# Fitting a helical minibinder to a BlaI/MecI/CopY family regulator

The chemical problem at this site is how to cover an oily, largely helical surface while accommodating the charged residues around it. Nonpolar side chains must fit closely without crowding, and any polar group that gets buried needs a partner. The target is a BlaI/MecI/CopY family transcriptional regulator from Bacteroidales, possibly just one domain of it, and the binder has 80 residues.

Target sequence: MKKELEKLTDKEEETLTLLWEYGPCAVKELLAHFSEPKPHVNTLSTFVRSLEHKGYVGHEPGRYGGFNYFATCSKSDYRRGVLSKIVQRFFGSAFSLASNLVEDHLDDEELRSLLKMIENNKKIENNKKGAGK

Starting binder: MSELKNLSEEEFEEEYDEAEDFILKFGSKDIKENWKKVKKAGLTKEQQYLAAMIFLLTMYNGDEKPDEAVEILLKLAKKN

Backbone model:
């Protein structure tokens, strides 16, 4: 069974972003790309190991010893995965809230427009679950 | 006060914060500008959660402009 992607802290996400741009590289090389104030090298190693544990980063032997680290997914795939997870969690809530808000406050055409936007994304959810026609 | 209501609100507040962070980090310039406009419009908390979810859905569908949704959300805020 495929492991669900874990949420990243802001520092882990920043580290992954630099690996997309500058990897594969060693931790010390990656550190050079941080703006001031830079994390301590041990702290950055902890972020990289956390990313590796979470499945976002891999390693390979370095040319002069140690390891070079690289991102295992593209930035595009990461963004889409995070967004998909958020949308899946709350797509039904958005529909319910739209329905509740409209009783006395929107005309019929405005209501239909909002609900159509939400229903279009329900189609994407259903494709993933294989439910319905 | 119902515990079910509080649990639901806490979950929405957490997801609202995550949604807003995502919109501001990864949204196009157009998406982010419209988001900030909608945030200032005087929406109720429930309406703000709806707005966040609509903006995320717009981004999910390929970063299309949310112009129609923005107009509707601004009209809701005026009725508050």
């Amino acid at each position: 069974m495929k492991k669900e992607l874990e949420k990243l802290t802001d520092k882990e996400e920043e580290t992954l972003t630099l690996l997309w741009e500058y990897g594969p590289c060693a931790v010390k090389e990656l550190l050079a790309h941080f703006s001031e104030p830079k994390p301590h090298v041990n702290t950055l190693s902890t972020f990289v190991r956390s990313l590796e544990h979470k499945g976002y980063v891999g390693h390979e032997p370095g040319r002069y010893g140690g390891f070079n680290y690289f991102a295992t997914c593209s930035k595009s795939d990461y963004r889409r995965g995070v967004l998909s997870k958020i949308v899946q969690r709350f797509f039904g809530s958005a529909f319910s809230l739209a329905s509740n808000l409209v009783e006395d406050h929107l005309d019929d055409e405005e209501l239909r427009s909002l609900l159509k936007m939400i229903e279009n994304n329900k189609k994407i959810e259903n494709n993933k679950k294989g439910a319905g026609k | 006060m119902s515990e079910l209501k509080n649990l639901s609100e806490e979950e929405f507040e957490e997801e609202y914060d995550e949604a807003e962070d995502f919109i501001l980090k990864f949204g196009s310039k157009d998406i982010k500008e419209n988001w900030k406009k909608v945030k200032k419009a005087g929406l109720t908390k429930e309406q703000q959660y709806l707005a966040a979810m609509i903006f995320l859905l717009t981004m999910y569908n390929g970063d299309e402009k949310p112009d129609e949704a923005v107009e509707i959300l601004l009209k809701l805020a005026k009725k508050n």

All structures and binding effects here are computed estimates, and none has been measured. Each mutant is made from the best design so far, called the parent sequence, and edited positions always belong to the binder. The starting design has no reliable predicted placement on the target.

## Phe26 to Lys

Computationally, the binder carrying Phe26 to Lys compares unfavorably with the parent sequence. The edit swaps an aromatic ring in helix 1 for a flexible, charged chain. Neither version docks convincingly, so contacts cannot explain the difference, and Phe26 stays.

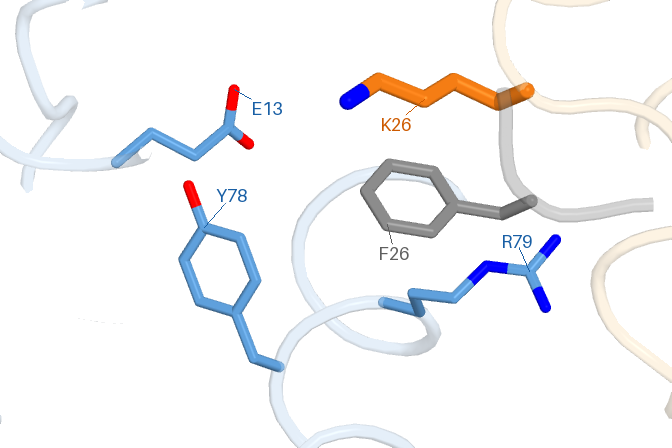
Phe26 to Lys with target Glu13, Tyr78 and Arg79; close-ups show the old side chain in gray, the new in orange and target residues in blue. These views use one predicted model apiece and draw its polar contacts as dashes; the description keeps to bonds found in a majority of the models.

## Lys25 to Arg, Leu57 to His and Lys79 to Asn

With these three edits, the binder is predicted to bind less readily. Position 25 in helix 1 keeps its charge, position 57 in helix 3 turns polar, and position 79 in helix 4 becomes neutral. Placement remains uncertain, no single edit can be blamed, and all are dropped.

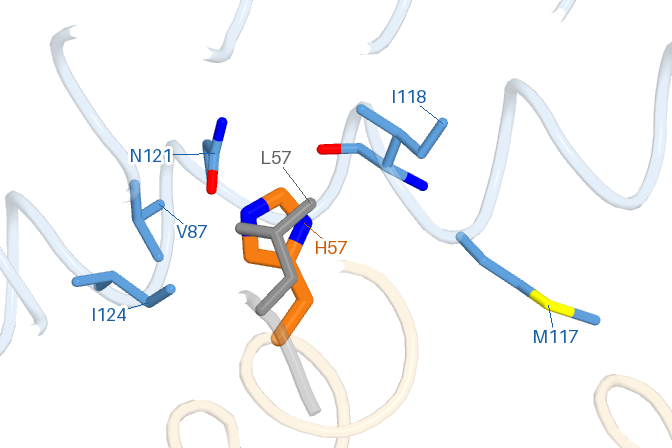
Leu57 to His with target Val87, Met117, Ile118 and Asn121.

## Glu18 to Thr

As a variant of the parent sequence, Glu18 to Thr is a weaker predicted binder. Threonine removes a negative charge from helix 1 and generally suits helices less well. There are no trustworthy contacts to test either explanation, and Glu18 remains.

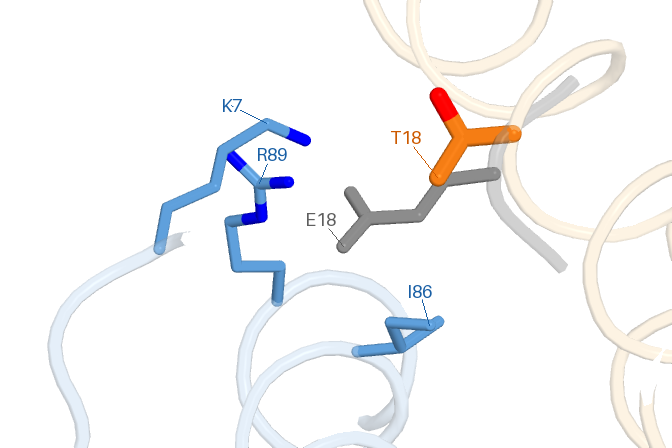
Glu18 to Thr with target Lys7, Ile86 and Arg89.

## Leu50 to Ile and Tyr60 to Gly

The mutant carrying Leu50 to Ile and Tyr60 to Gly is computed to bind less favorably than its parent. Beta branching and glycine could both destabilize helix 3, but that is a guess while the binder lacks a settled position. Neither edit is kept.

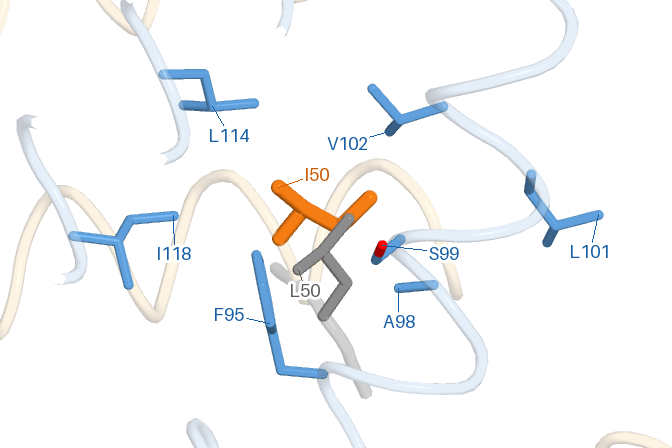
Leu50 to Ile with target Ala98, Leu101, Val102 and Leu114.

## Phe26 to Trp

With Phe26 to Trp, the binder is expected to bind far more readily. A credible complex appears, with Trp26 resting against the target's Trp20, Lys75, Tyr78 and Arg79. The broad indole probably anchors helix 1 among these aromatic rings and long basic side chains better than phenylalanine or lysine can. This mutant becomes the parent sequence.

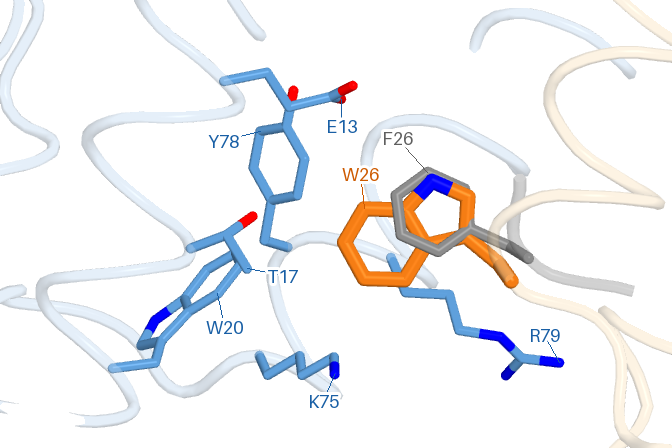
Phe26 to Trp with target Trp20, Lys75, Tyr78 and Arg79.

## Tyr60 to Ile

Tyr60 to Ile makes a weaker binder in the prediction. Tyrosine lies against target Leu83, Ser84 and Ile124, whereas isoleucine touches Leu83 and Val87. In helix 4, binder Leu73 and Leu76 also lose hold of target Leu114 and Leu111, respectively. The shorter side chain may fail to span this part of the site, and Tyr60 stays.

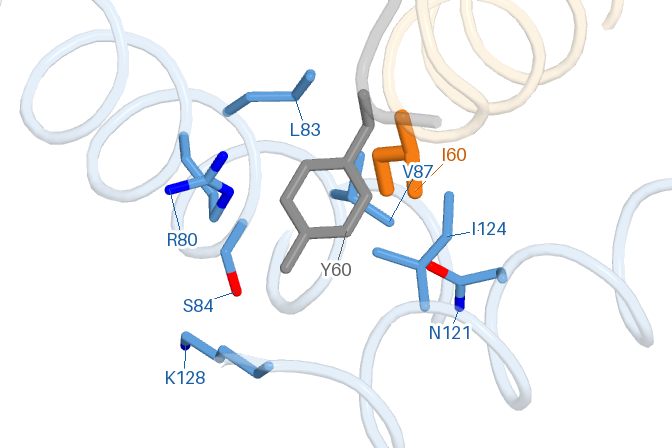
Tyr60 to Ile with target Leu83, Ser84, Val87 and Ile124.

## Glu18 to Trp

Computationally, Glu18 to Trp compares very unfavorably with the parent sequence. Glu18 packs against target Ile86 and forms a salt bridge with Arg89, but with tryptophan the binder has no dependable placement. Threonine also fared worse here, which suggests that the negative charge matters. Glu18 is retained.

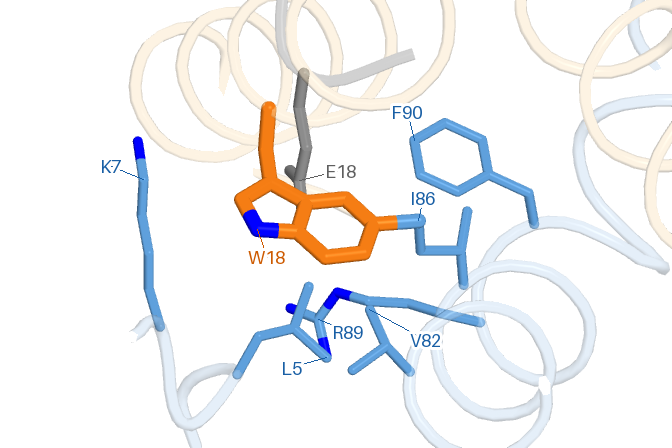
Glu18 to Trp with target Ile86, Arg89 and Phe90.

## Tyr60 to Leu and Ile72 to Met

Given Tyr60 to Leu and Ile72 to Met, the binder is predicted to engage the target less readily. Leu60 gives up target Ser84 and Ile124 for Val87, Asn121 and a backbone hydrogen bond to Arg80. In helix 4, Met72 trades target Leu114 for Leu106.

Binder Leu73 and Leu76 lose the same partners as with Ile60, hinting at a shared effect of shortening position 60, although Met72 may contribute. New contacts elsewhere apparently do not compensate, and both edits are dropped.

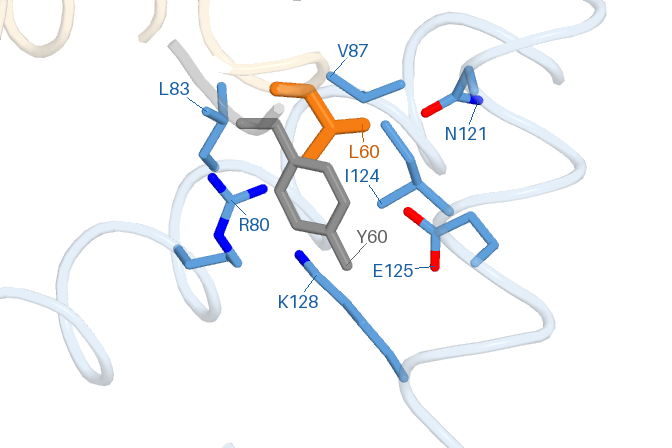
Tyr60 to Leu with target Arg80, Leu83, Val87 and Asn121.

## Leu50 to Trp

As a variant of the parent sequence, Leu50 to Trp is modelled as a weaker binder. Leucine sits against target Ala98 and Leu101, while tryptophan leaves both for Ile118. The indole may be too bulky for leucine's niche, so Leu50 stays.

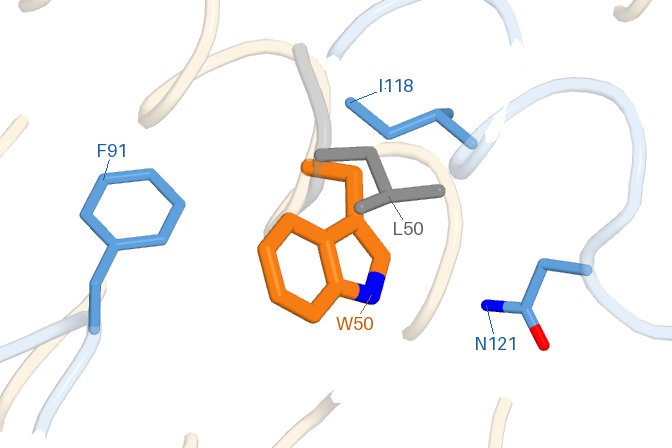
Leu50 to Trp with target Phe91, Ile118 and Asn121, the old binder laid onto the new pose.

## Leu50 to Trp, Met53 to Tyr and Leu57 to Asn

The binder carrying these three helix 3 edits has less favorable computed binding than its parent. Trp50 now keeps target Ala98 and Leu101 and adds Ala94, Leu114 and Ile118. Tyr53 adds target Phe91 to methionine's partners, Phe90 and Ala94, while Asn57 keeps Asn121 but loses Ile118.

Helix 4 rearranges too, giving up contacts with target Glu110, Leu111 and Leu114 as binder Leu76 moves to Leu101 and His105. Crowding at 50 or polarity at 57 could be responsible, and the set is discarded.

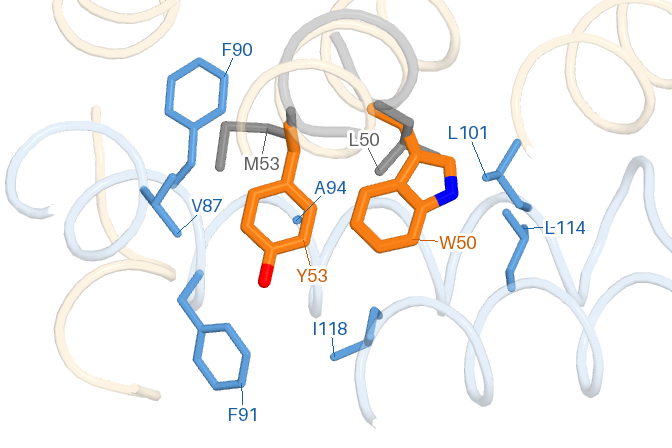
Leu50 to Trp and Met53 to Tyr with target Phe90, Phe91, Ala94, Leu101 and Ile118.

## Glu46 to Met, Leu50 to Phe and Leu76 to Tyr

With these edits, the binder is expected to bind much less readily. Met46 in helix 3 touches target Leu97 just as glutamate does. Phe50 loses target Leu101 but spreads to Phe90, Val102, Leu114, Leu115 and Ile118, and Tyr76 exchanges Leu111 for Leu106.

The salt bridge from binder Lys79 to target Glu110 disappears, along with some packing by binder Met53 and Tyr60. The new rings may push neighboring residues out of place, so broader contact at one position need not help the whole. The parent sequence stands.

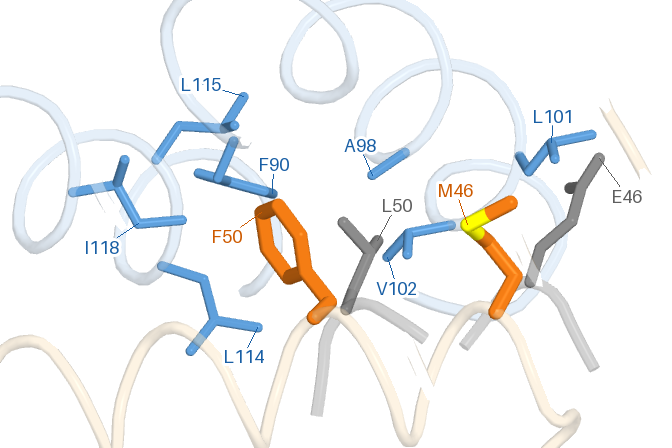
Leu50 to Phe and Glu46 to Met with target Phe90, Ala98, Leu101 and Leu114.

## Phe22 to Tyr, Leu56 to Ala and Glu68 to Leu

This triple variant of the parent sequence is a far weaker predicted binder. In the parent, Phe22 in helix 1 covers target Arg79, Val82, Leu83 and Ile86, Leu56 in helix 3 meets Leu83, and Glu68 in helix 4 meets Met117. The mutant cannot be placed reliably. A buried hydroxyl at 22 or a cavity at 56 is plausible, but neither is isolated, and nothing carries forward.

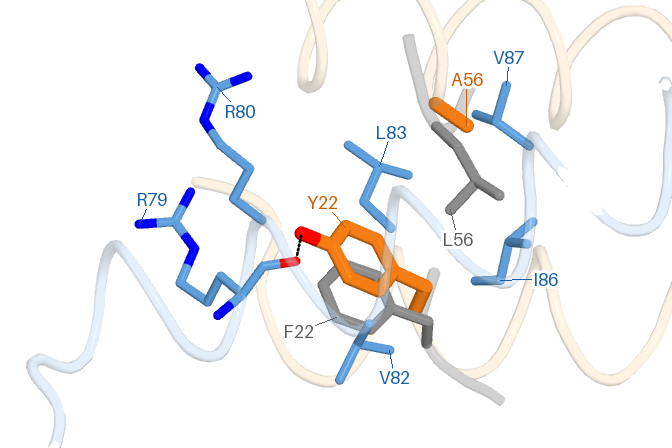
Phe22 to Tyr and Leu56 to Ala with target Arg79, Val82, Leu83 and Ile86.

## Leu50 to Phe and Lys79 to Glu

Computationally, Leu50 to Phe with Lys79 to Glu binds less favorably than the parent sequence. Phe50 keeps target Ala98 but swaps Leu101 for Val102 and Leu114. Glu79 cannot form lysine's salt bridge with target Glu110 and only grazes His105.

The binder shifts, taking its Glu46 and Tyr49 off target Leu97 and its Ile54 off Leu114. Added bulk and charge repulsion could each contribute, and both edits are dropped.

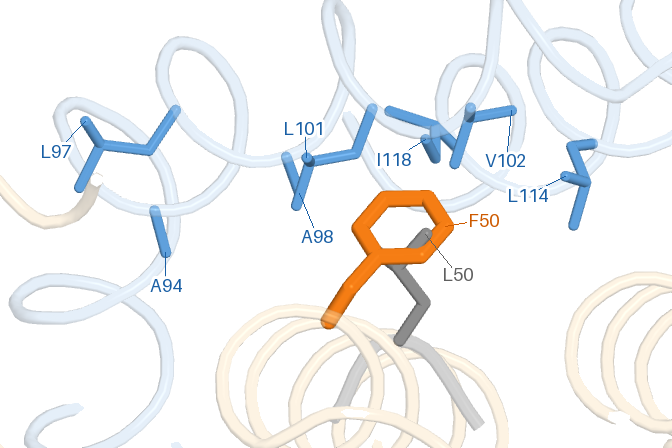
Leu50 to Phe with target Ala98, Leu101, Val102 and Leu114.

## Leu56 to Arg, Ala69 to Ser and Lys75 to Arg

Carrying these three edits, the binder is predicted to bind far less readily. The original residues touch target Leu83, Met117 and Glu110, respectively, but the mutant has no credible docking. Putting a charge at 56 against a nonpolar surface is a likely cause, though the two helix 4 edits may share the blame. None is kept.

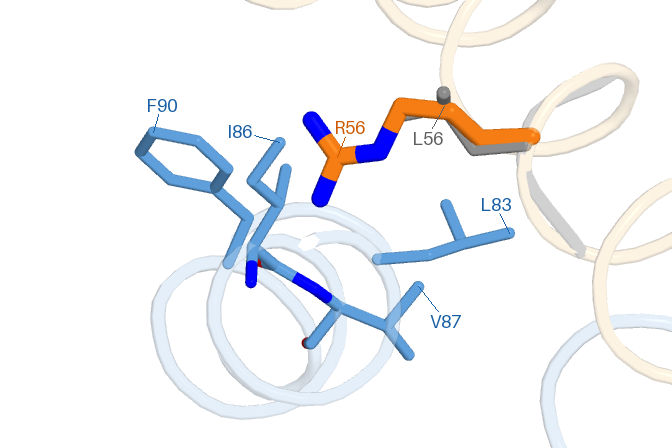
Leu56 to Arg with target Leu83, Ile86, Val87 and Phe90, the variant laid onto the earlier design's pose.

## Leu7 to Val, Met53 to Tyr and Tyr60 to Arg

This variant of the parent sequence is a stronger predicted binder. Val7 in helix 1 only brushes target Ser93, where leucine has no consistent contact. Tyr53 keeps target Phe90 and Ala94, adds Val87, Phe91 and Ile118, and hydrogen bonds to Asn121. Arg60 loses target Ser84 and Ile124 but keeps Leu83, hydrogen bonds to Asn121 and forms a salt bridge with Glu125.

Tyrosine seems to fill a nonpolar hollow while satisfying its hydroxyl, and arginine offers reach and charge that isoleucine and leucine lack. Tyr53 also appeared in an unsuccessful mutant with Trp50 and Asn57, so context may matter, and no edit earns sole credit. All three enter the parent sequence.

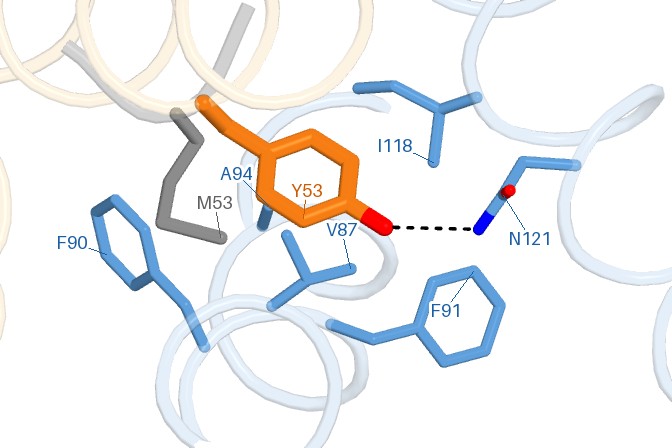
Met53 to Tyr with target Val87, Phe90, Phe91, Ala94, Ile118 and Asn121.

## Phe22 to Leu and Tyr49 to Phe

The binder carrying Phe22 to Leu and Tyr49 to Phe compares favorably with its parent in the calculation. Leu22 retains only target Ile86, while Phe49 in helix 3 extends from Leu97 to Phe90, Ser93 and Ala94. The binder shifts, and its Trp26 leaves target Lys75 to take over Val82 and Leu83 from position 22.

Trimming one side chain and removing the other's hydroxyl may allow closer seating, though their effects are not separated. Both edits carry forward.

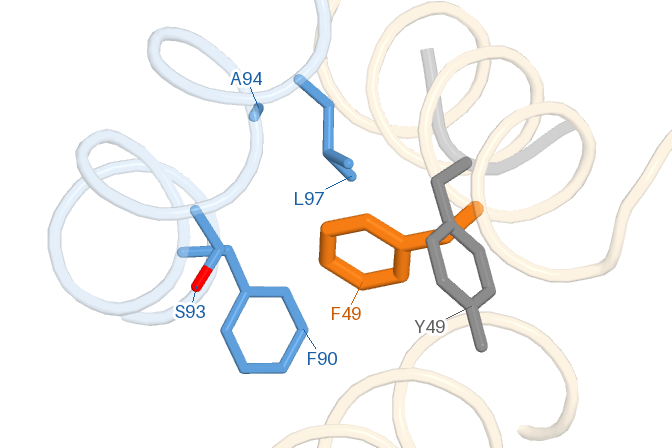
Tyr49 to Phe with target Phe90, Ser93, Ala94 and Leu97.

## Glu15 to Lys

With Glu15 to Lys, the binder is expected to bind less readily. Both versions of this helix 1 residue touch target Phe90 and hydrogen bond to Ser93, so direct contacts do not explain the result. Elsewhere, binder Tyr53 loses a hydrogen bond to the target's Val87 backbone, and binder Glu18 leaves Phe90. Repulsion from target Arg89 is one possibility. Glu15 stays.

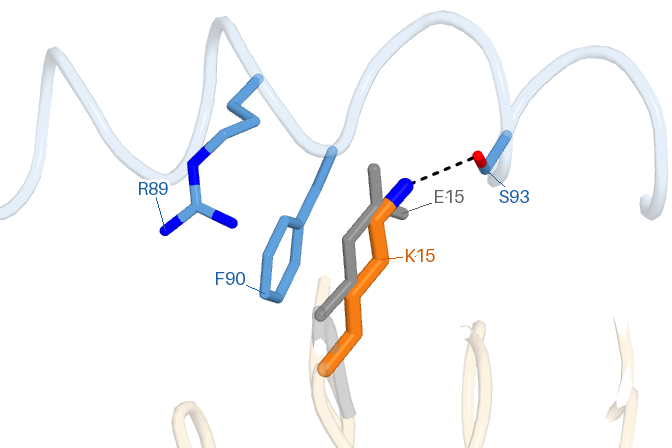
Glu15 to Lys with target Arg89, Phe90 and Ser93.

## What this target wants from a binder

The best design combines Leu7 to Val, Phe22 to Leu, Phe26 to Trp, Tyr49 to Phe, Met53 to Tyr and Tyr60 to Arg. It is predicted to bind far better than the start, with a confidently modelled interface.

Final binder: MSELKNVSEEEFEEEYDEAEDLILKWGSKDIKENWKKVKKAGLTKEQQFLAAYIFLLTMRNGDEKPDEAVEILLKLAKKN

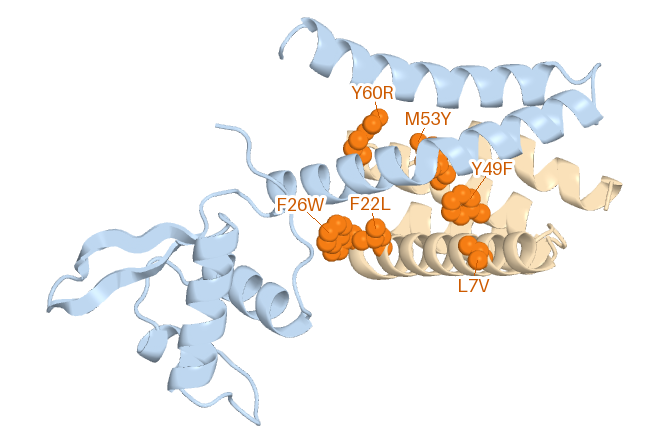
The whole final complex, with the target in pale blue, the binder in pale orange and side chains that differ from the start as orange spheres.

The predictions favor aromatic rings at particular binder positions. The clearest case is Trp26, against target Tyr78, Arg79, Val82 and Leu83. Phe49 and Tyr53 cover target Phe90 and Ala94, with Tyr53 hydrogen bonding to the Val87 backbone in this complex.

Around them, the models favor moderate aliphatic side chains at binder positions 22, 50, 56, 57, 72 and 76, although most of that evidence comes from combined edits. Position 60 appears to suit a long side chain with a polar tip, such as arginine lying along target Leu83 and reaching Asn121.

At the edges, the predictions favor acidic residues at 15 and 18, with Glu18 paired to target Arg89. Binder Lys25, Lys75 and Lys79 complement target Glu13, Glu110 and Asp108, respectively. They argue against large rings at 50, short side chains at 60, replacing the acids at 15 and 18 and, less certainly, polar residues at 56 and 57 or an acid at 79.